The target is a helix-turn-helix domain containing protein.

Target sequence: MSPQAQKLLKYLKKHKKIQPLEALKELGIYRLSARILDLRNDGISITTNRIQVKNRQKEICVVAEYKLEAR

Starting antibody Fv, with the heavy and light chains each numbered sequentially: VH: QVQLQESGAELMKPGASVKLSCKTSGYISDYSITEWLKQRPGHGLEWVGEILFEFGITKYNEKFKGRATFTADTSSNMAYMQLSSLTTEDSAIYYCARLEYDPHITIQYWGQGTSVTVSS VL: DIVMTQSPSSLSVSAGEKVTLSCKSSQSPWDDFEYRDALAWYQQKPGQAPKLLIYGASTQASGVPDRFTGSGSGTDFTLTISSVQAEDLAVYYCQNNFSDEATFGAGTKLELK

Backbone model:
Amino acid sequence: MSPQAQKLLKYLKKHKKIQPLEALKELGIYRLSARILDLRNDGISITTNRIQVKNRQKEICVVAEYKLEAR
Amino acid sequence: QVQLQESGAELMKPGASVKLSCKTSGYISDYSITEWLKQRPGHGLEWVGEILFEFGITKYNEKFKGRATFTADTSSNMAYMQLSSLTTEDSAIYYCARLEYDPHITIQYWGQGTSVTVSS
Amino acid sequence: DIVMTQSPSSLSVSAGEKVTLSCKSSQSPWDDFEYRDALAWYQQKPGQAPKLLIYGASTQASGVPDRFTGSGSGTDFTLTISSVQAEDLAVYYCQNNFSDEATFGAGTKLELK
């Protein structure tokens, strides 16, 4: 498991969920979907939700929210 | 729209360093990534690494073991790759390419390539 | 660490023939955010930079002729050229967009007889 995937798992165990901007700012992870795939390949149960947020131009966009599920 | 212009061909000797540049025209977002790729004649595309342009966050292919260094100058929309300790195996065309971030990541824009020739 | 395997490595065909190029990924590129496979195809003509042909496994990039179609699922993907034309002489690369290292397959070289 890569160092970034380990950071992500630690974060998800504490905060339960994560979005792309959050991953970049808090963990330095900009390829979040790839790190989520790494965790899923190691047997970690994570769901993907689509949520609406406002971007920096205040336009509504849809982003991923990844949620750690209990076993 | 978005265009990438790379620097001109380089003729180098073994042991030297080369610095390649990639100028982006058009829109650059917080999630714009500059990819650097190597292609030797008759070979496929080899990833050298990448830089998250606005934040300067880098990732390198381990094969280049600190010989490659990426930088960006956001005021001039320039990305740079420096490759040190050159050998003849570094003779290749080097591409800069732009990975556009949105919900899915795709390389949409490519520079024209820079030829680097390393010979004694 | 995603490995992309393309076959054949090269083929020589006549104009007007239908061709199918194979790409296998060591891991499924299924994107449950976009509900599609994050798989891209690129065309590189001699002396040119690569050009995006297909993304999302089956979506044509802007300006790509209708004869280019992508398909597949799971770990097995194909690029089909329904009627090869002279300007299609190129090397074709596939890429799993989840690859950290922008890893491409080794390419399939298409030659025209």

All structures and binding effects described here are computed predictions rather than laboratory measurements.

## Light D32I

Q: Is light D32I predicted to weaken or strengthen the binder's grip on the target?

A: To weaken it. In CDR-L1, D32 forms a salt bridge with target R40 and hydrogen bonds to target T48 while resting against it. Isoleucine can form neither bond, and the variant has no reliable binding pose. This spot probably prefers a polar side chain. The starting design remains the baseline.

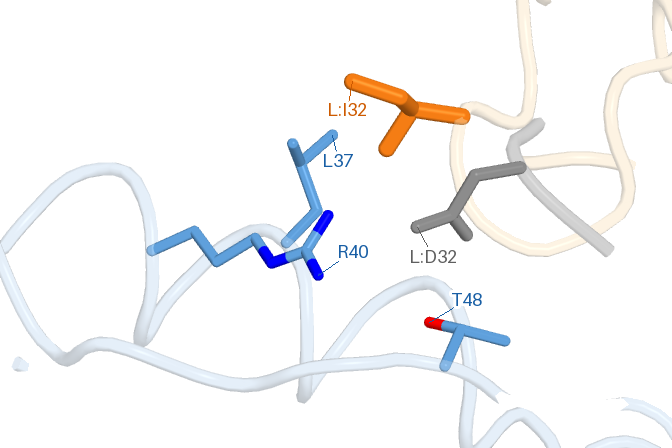
Light D32I near target L37, R40 and T48, with the old side chain gray, the new one orange and the target's residues blue. These views use one predicted model apiece and draw its polar contacts as dashes; the discussion ignores those that don't recur across predictions.

## Heavy L52Y

Q: Might the heavy L52Y variant be expected to bind more poorly?

A: Yes, poorer binding is expected. L52, in CDR-H2, lies against target L24 and Y30. With tyrosine the complex cannot be modelled with confidence, perhaps because the larger, polar-tipped ring fits this hydrophobic patch badly. Leucine stays.

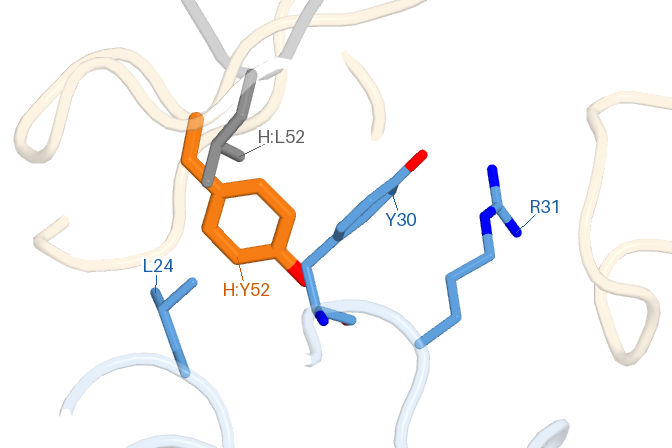
Heavy L52Y beside target L24, Y30 and R31.

## Heavy I33W

Q: Does the heavy I33W variant still hold onto the target as well as before?

A: No, it is predicted to hold on less well. I33 of CDR-H1 sits against target Y30, and no dependable pose emerges with tryptophan. Its bulk may crowd a tyrosine that CDR-H2 already surrounds. The replacement is dropped.

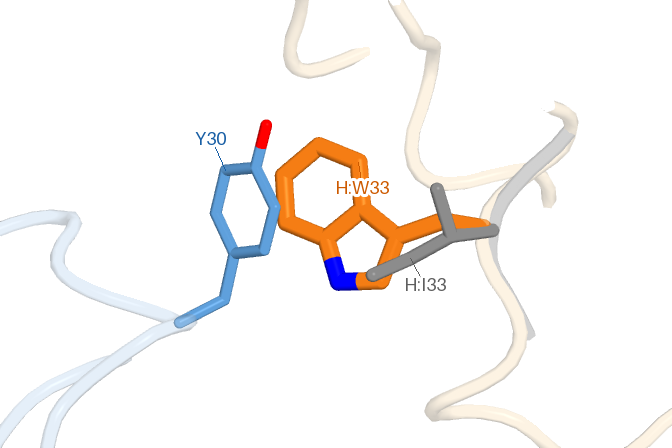
Heavy I33W near target Y30, with the variant overlaid on the earlier design's pose.

## Light F33Y

Q: Compared with the baseline, does light F33Y improve binding?

A: No, predicted binding declines. F33, in CDR-L1, lies across the target's strands at T48, R50, V62, V63 and A64, and its backbone hydrogen bonds to R50. Tyrosine adds only a hydroxyl, yet the pose becomes uncertain. A ring in this orientation may have no room or partner for that group. The baseline stands.

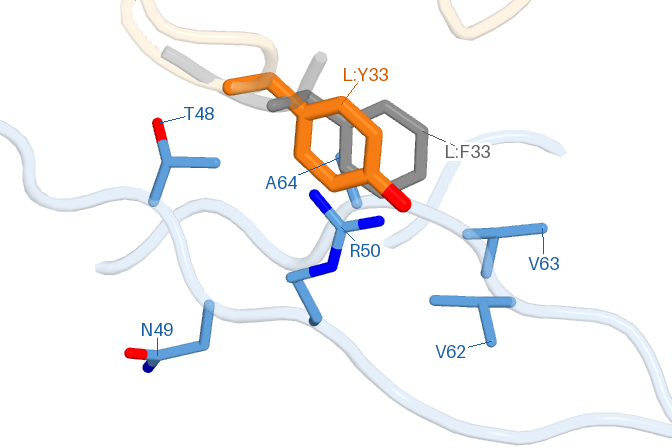
Light F33Y among target T48, N49, R50, V62, V63 and A64.

## Heavy D102F

Q: What consequence does heavy D102F have for binding?

A: Modelled binding becomes stronger. D102, in CDR-H3, makes no lasting contact with the target, whereas phenylalanine settles against target P20 and V63. Heavy Y101 also comes to rest on P20, and the backbones of heavy L52 and I57 gain hydrogen bonds to target Y30. The likely benefit is that a ring covers nonpolar surface that a carboxylate suits poorly. This variant becomes the baseline.

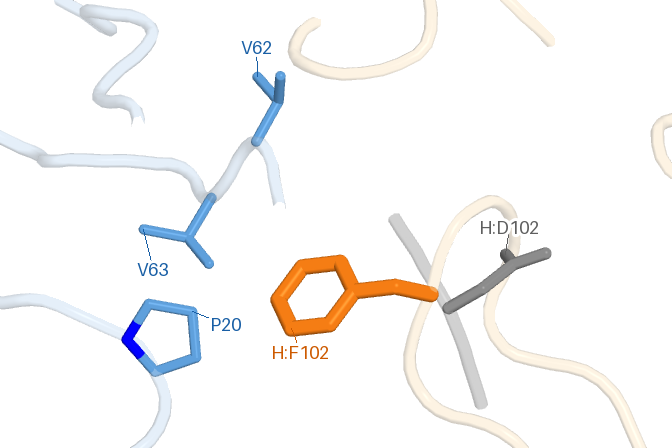
Heavy D102F beside target P20, V62 and V63.

## Light D32S

Q: Does light D32S weaken or strengthen the grip?

A: Neither; the predicted grip is essentially unchanged. Serine trades the CDR-L1 salt bridge with target R40 for a hydrogen bond to the same arginine. Set beside the isoleucine result, this suggests that polarity matters more here than charge. The baseline keeps D32.

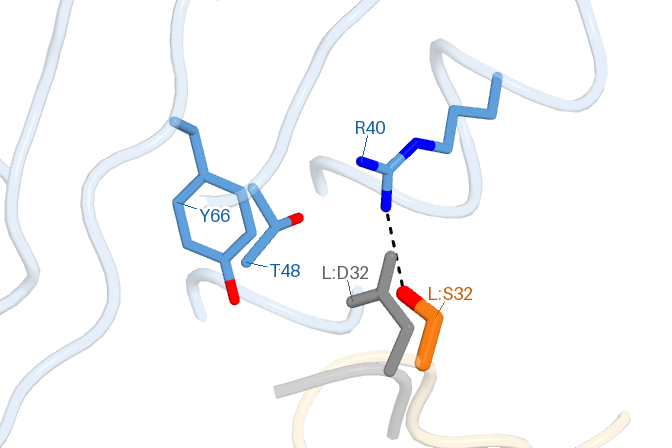
Light D32S near target R40, T48 and Y66.

## Heavy Y101V

Q: Might heavy Y101V be expected to bind more poorly?

A: Yes, it should bind less well. Y101, in CDR-H3, leans on target P20 and hydrogen bonds to the backbone of target Y30. Valine has neither the reach nor the hydroxyl, which may be why no convincing pose is found. Tyrosine is retained.

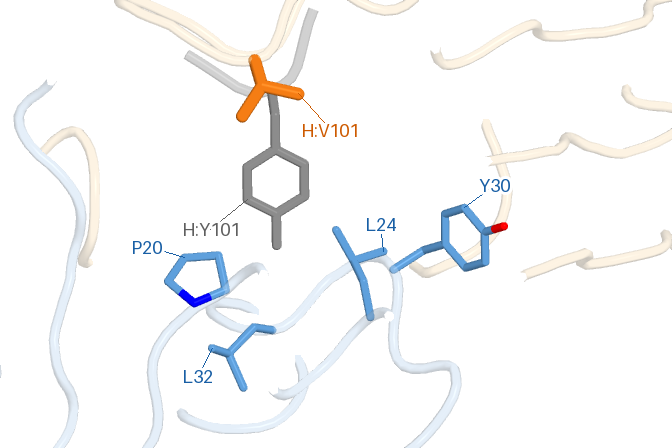
Heavy Y101V, overlaid on the earlier design's pose, near target P20, L24, Y30 and L32.

## Heavy I105L

Q: Does the heavy I105L variant hold on as well as the baseline?

A: No, a looser hold is predicted. I105 of CDR-H3 presses against target R31, and leucine leaves the pose in doubt. The two side chains are equal in size, so isoleucine's branch near the backbone may matter for the fit or the loop's shape. I105 stays.

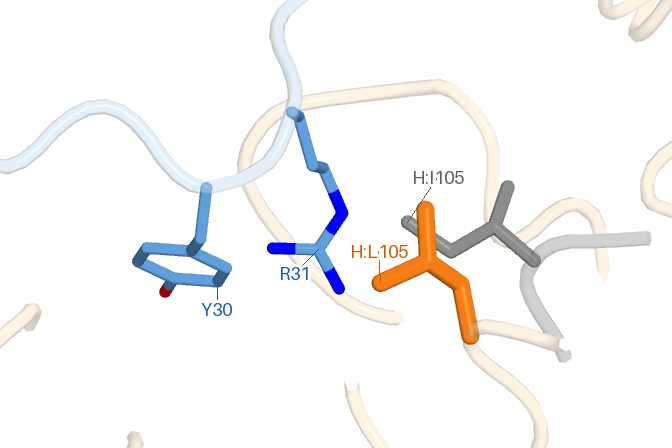
Heavy I105L beside target Y30 and R31.

## Heavy I51F, light D31Q and light F33K

Q: Do heavy I51F, light D31Q and light F33K together improve binding?

A: No, computed binding declines. In CDR-L1, lysine loses all of F33's steady contacts with the target's strands, while position 31 goes from grazing target S33 to lying against target L37. In CDR-H2, position 51 loses its faint touch on target Y30.

The binder shifts. Heavy E50 gains a hydrogen bond to target Y30, heavy F55 meets target L24 and light Y35 meets target A64. However, heavy L52 leaves L24, and the backbone bonds from heavy L52 and I57 to Y30 disappear. Losing the F33 contacts is a plausible cause of the decline, but the replacements cannot be judged separately. None is kept.

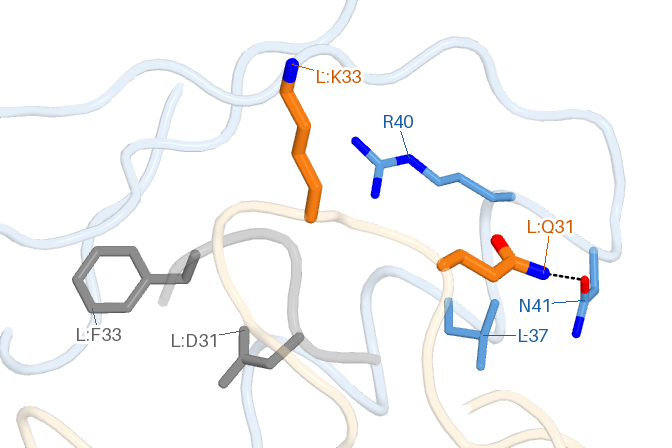
Light F33K and D31Q near target L37, R40 and N41, with the old binder overlaid on the new pose.

## Light D32S, F33Q and E34Y

Q: What consequence do light D32S, F33Q and E34Y together have for binding?

A: Binding is predicted to become stronger. CDR-L1 engages the target differently as the pose shifts. Position 32 exchanges its salt bridge with target R40 for a hydrogen bond to target Y66. Q33 gives up the phenylalanine's contacts and nestles against target P20 and L32, hydrogen bonding to the L32 and S33 backbone, while its own backbone bonds to target A64 and Y66. Y34 rests on target V63, whereas glutamate only brushed target R50.

Heavy E50 gains a hydrogen bond to target Y30, and heavy I57 meets target G28. The costs include heavy E54's salt bridge with target R56, the backbone bonds from heavy L52 and I57 to Y30, and heavy K59 nearing the similarly charged target R31.

Glutamine's amide, which both donates and accepts hydrogen bonds, seems well suited to exposed backbone. Still, the gain belongs to the set, and D32S alone made little difference. All three enter the baseline.

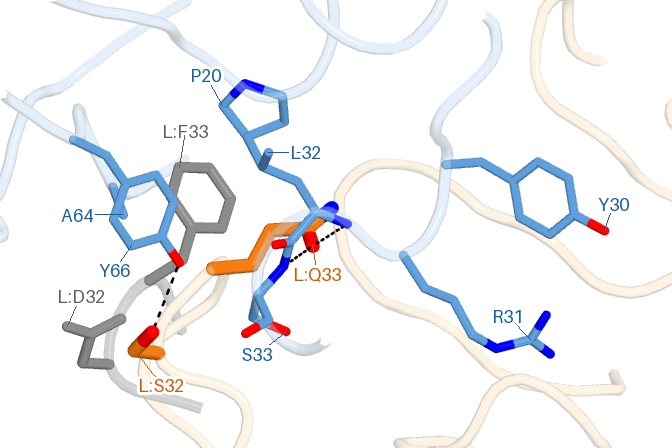
Light F33Q and D32S among target P20, Y30, R31, L32, S33, A64 and Y66, with the old binder overlaid on the new pose.

## Heavy L99F

Q: Does heavy L99F weaken or strengthen the grip?

A: It weakens the modelled grip. Either side chain at this CDR-H3 position only skims target R31. Elsewhere, heavy Y101 and light Y35 lose hydrogen bonds to the backbone of target P20 and N49, respectively. The ring may disturb the loops without adding useful contact. Leucine stays.

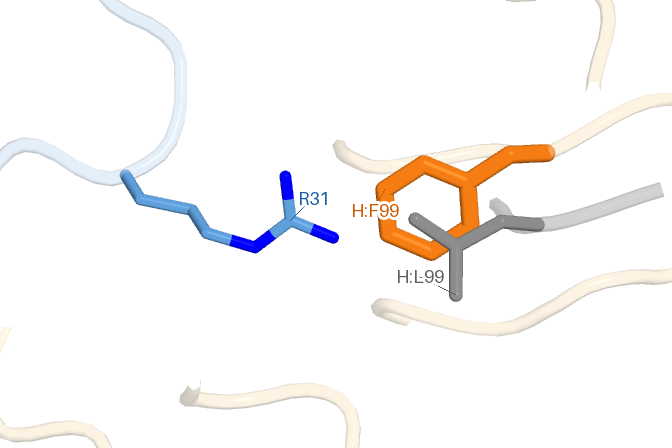
Heavy L99F near target R31.

## Heavy P103I

Q: Might heavy P103I be expected to bind more poorly?

A: No, binding should be similar. P103, in CDR-H3, rests on target C61, while isoleucine just brushes target N55. Heavy Y27, Y31 and I57 gain contact with target Q57, R56 and Y30, respectively. Meanwhile heavy Y101 loses its bond to target P20, heavy F102 leaves target V63 and light Q33 eases off target L32. These changes appear to cancel, and the baseline keeps proline.

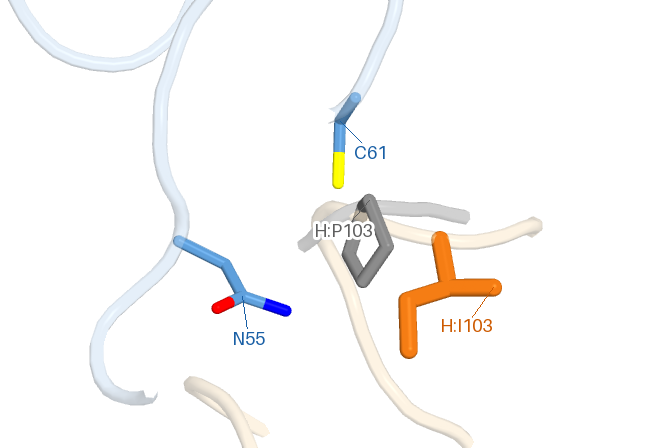
Heavy P103I near target N55 and C61.

## Heavy Y101M, light D31N and light D100L

Q: Does a variant with heavy Y101M, light D31N and light D100L hold on as well as before?

A: No, it is predicted to hold on far less well. Heavy Y101 touches target P20, L21, L24 and Y30 and hydrogen bonds to the P20 backbone; methionine keeps only L24 and Y30. In CDR-L3, light D100L gives up a salt bridge with target R35, leaving a backbone hydrogen bond to target R31. Light N31 preserves the aspartate's hydrogen bond to target S33. The lost ring and salt bridge are the likeliest causes, though neither is isolated here. The set is discarded.

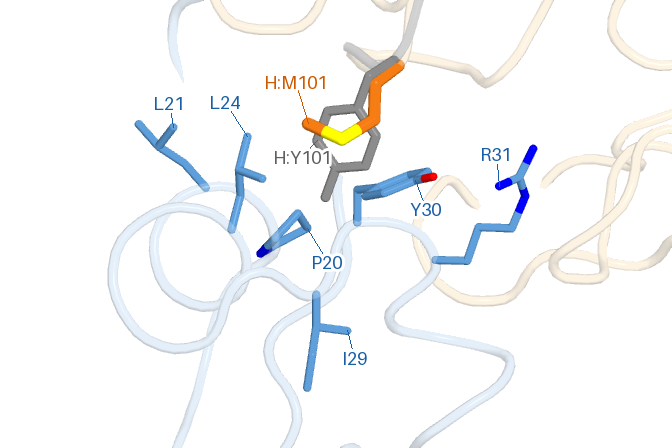
Heavy Y101M among target P20, L21, L24, I29, Y30 and R31.

## Heavy E50D

Q: Compared with the baseline, does heavy E50D improve binding?

A: No, predicted binding declines. Aspartate keeps this CDR-H2 position's hydrogen bond and close contact with target Y30, but loses the salt bridge to target R31. Heavy L99 gains contact with Y30, apparently without making up the loss. The charge is the same, so the shorter reach is probably responsible. Glutamate stays.

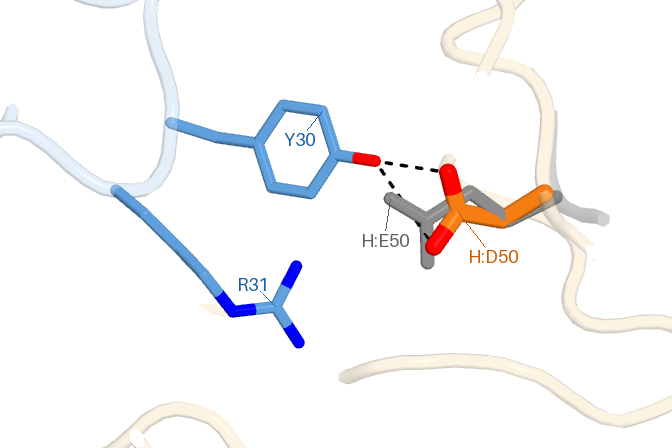
Heavy E50D beside target Y30 and R31.

## Light F98Y

Q: What consequence does light F98Y have for binding?

A: Essentially none is predicted. F98, in CDR-L3, covers target S33, A34 and L37, while the tyrosine variant instead makes a backbone hydrogen bond to target R31. Heavy F102 and light Q33 lose packing with target V63 and L32, respectively, but heavy K59 escapes the like charge of target R35. The exchange seems even, and F98 remains.

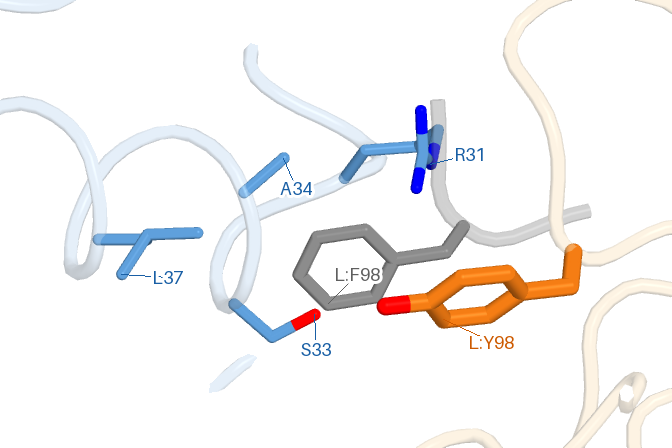
Light F98Y near target R31, S33, A34 and L37.

## Heavy F55Y, heavy Y101R and light Y35K

Q: Do heavy F55Y, heavy Y101R and light Y35K together weaken or strengthen the grip?

A: They greatly weaken the predicted grip. In the baseline, heavy F55 of CDR-H2 touches target L24, and heavy Y101 spans target P20, L21, L24 and Y30. Light Y35 of CDR-L1 covers target R50, V62, V63 and A64 and hydrogen bonds to the N49 and R50 backbone. The variant has no trustworthy pose. Swapping broad rings for positive charges probably suits this arginine- and lysine-rich target badly, although each replacement's share is unknown. None is carried forward.

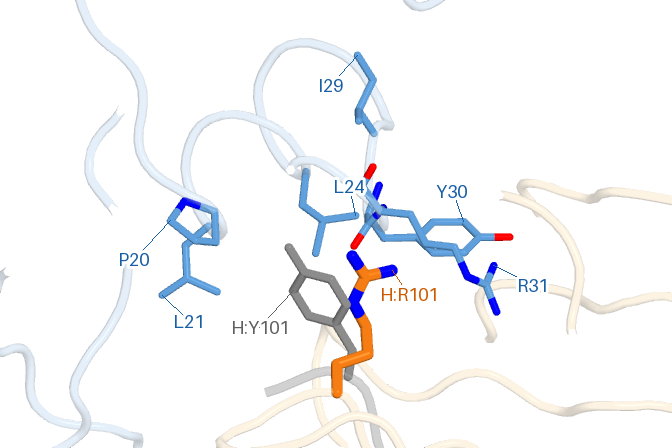
Heavy Y101R, overlaid on the earlier design's pose, among target P20, L21, L24, I29, Y30 and R31.

## Heavy Y27M

Q: Might heavy Y27M be expected to bind more poorly?

A: No, similar binding is expected. Y27, in CDR-H1, only grazes target R56, and methionine makes no persistent contact. Light Y35 loses its hydrogen bonds to the target N49 and R50 backbone at little apparent cost. Position 27 seems peripheral, and the baseline is unchanged.

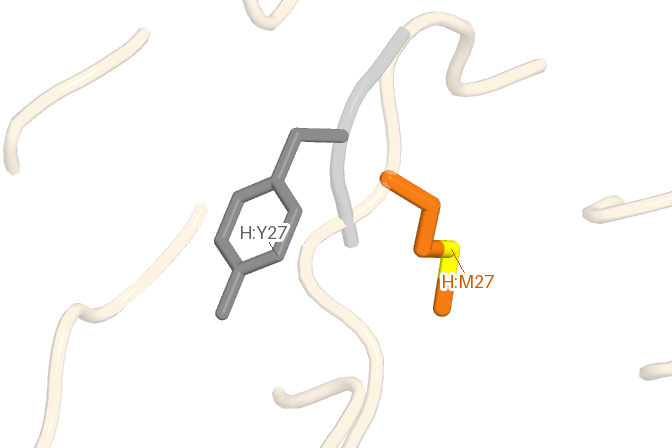
Heavy Y27M with the old binder overlaid on the new pose, and no target residue close enough to be drawn.

## Heavy S29N

Q: Does the heavy S29N variant still hold onto the target as well as before?

A: Yes, and it is predicted to hold on far better. S29, in CDR-H1, scarcely reaches target R56, and asparagine has no stable target contact, so direct contacts do not explain the gain. Elsewhere, heavy F55 meets target L27, heavy L99 meets target Y30 and light Q33 packs against target Y66. Heavy L52 leaves target L24, and heavy Y101 loses its bond to target P20. Asparagine may act indirectly, through the shape of its loop. This variant becomes the baseline.

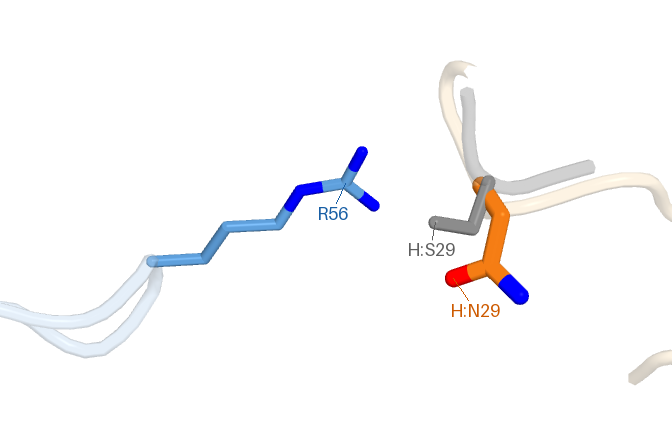
Heavy S29N near target R56, with the old binder overlaid on the new pose.

## The resulting design

The best design overall carries heavy S29N and D102F with light D32S, F33Q and E34Y. It is predicted to bind far better than the starting design, and its interface is modelled with confidence.

Final sequence: VH: QVQLQESGAELMKPGASVKLSCKTSGYINDYSITEWLKQRPGHGLEWVGEILFEFGITKYNEKFKGRATFTADTSSNMAYMQLSSLTTEDSAIYYCARLEYFPHITIQYWGQGTSVTVSS VL: DIVMTQSPSSLSVSAGEKVTLSCKSSQSPWDSQYYRDALAWYQQKPGQAPKLLIYGASTQASGVPDRFTGSGSGTDFTLTISSVQAEDLAVYYCQNNFSDEATFGAGTKLELK

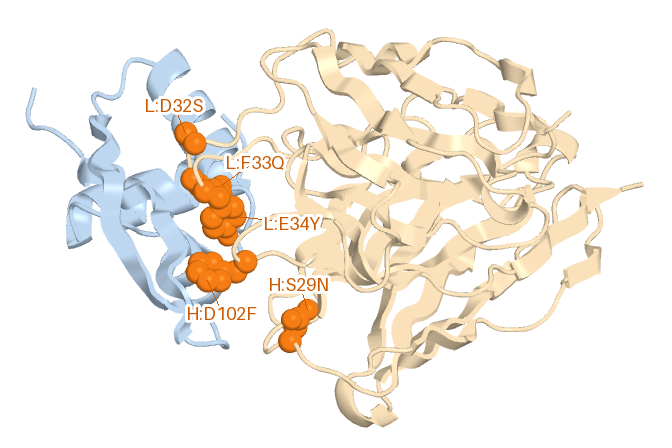
The whole final complex, with the target pale blue, the binder pale orange and the side chains that differ from the start as orange spheres.

## What this target wants

The predictions favor aromatic side chains in CDR-H3. In the final design, heavy Y101 covers target L21, L24 and Y30, and heavy F102 covers target L21, V53, N55 and V63. Every variant that replaces Y101 fares worse. Around target Y30, the preference is for heavy I33, L99 and I105, with L52 nearby and the longer acid, glutamate, at heavy 50.

In CDR-L1, the predictions favor light S32, Q33 and Y34 as a set. Its polar residues hydrogen bond to target Y66 and the backbone around target L32 and S33, while light Y34 and Y35 cover the surface around target V63. Acids meet the target's arginines, with light D100 at R35 and heavy D30 at R56. Asparagine is strongly favored at heavy 29 despite having no steady contact of its own.

The predictions argue against larger rings at heavy 33, 52 and 99, leucine at heavy 105, isoleucine at light 32 and tyrosine at light 33. Less certainly, since these changes come only in combinations, they also disfavor replacing interface rings with lysine or arginine. Heavy 27, heavy 103 and light 98 tolerate the replacements tried, with no predicted gain.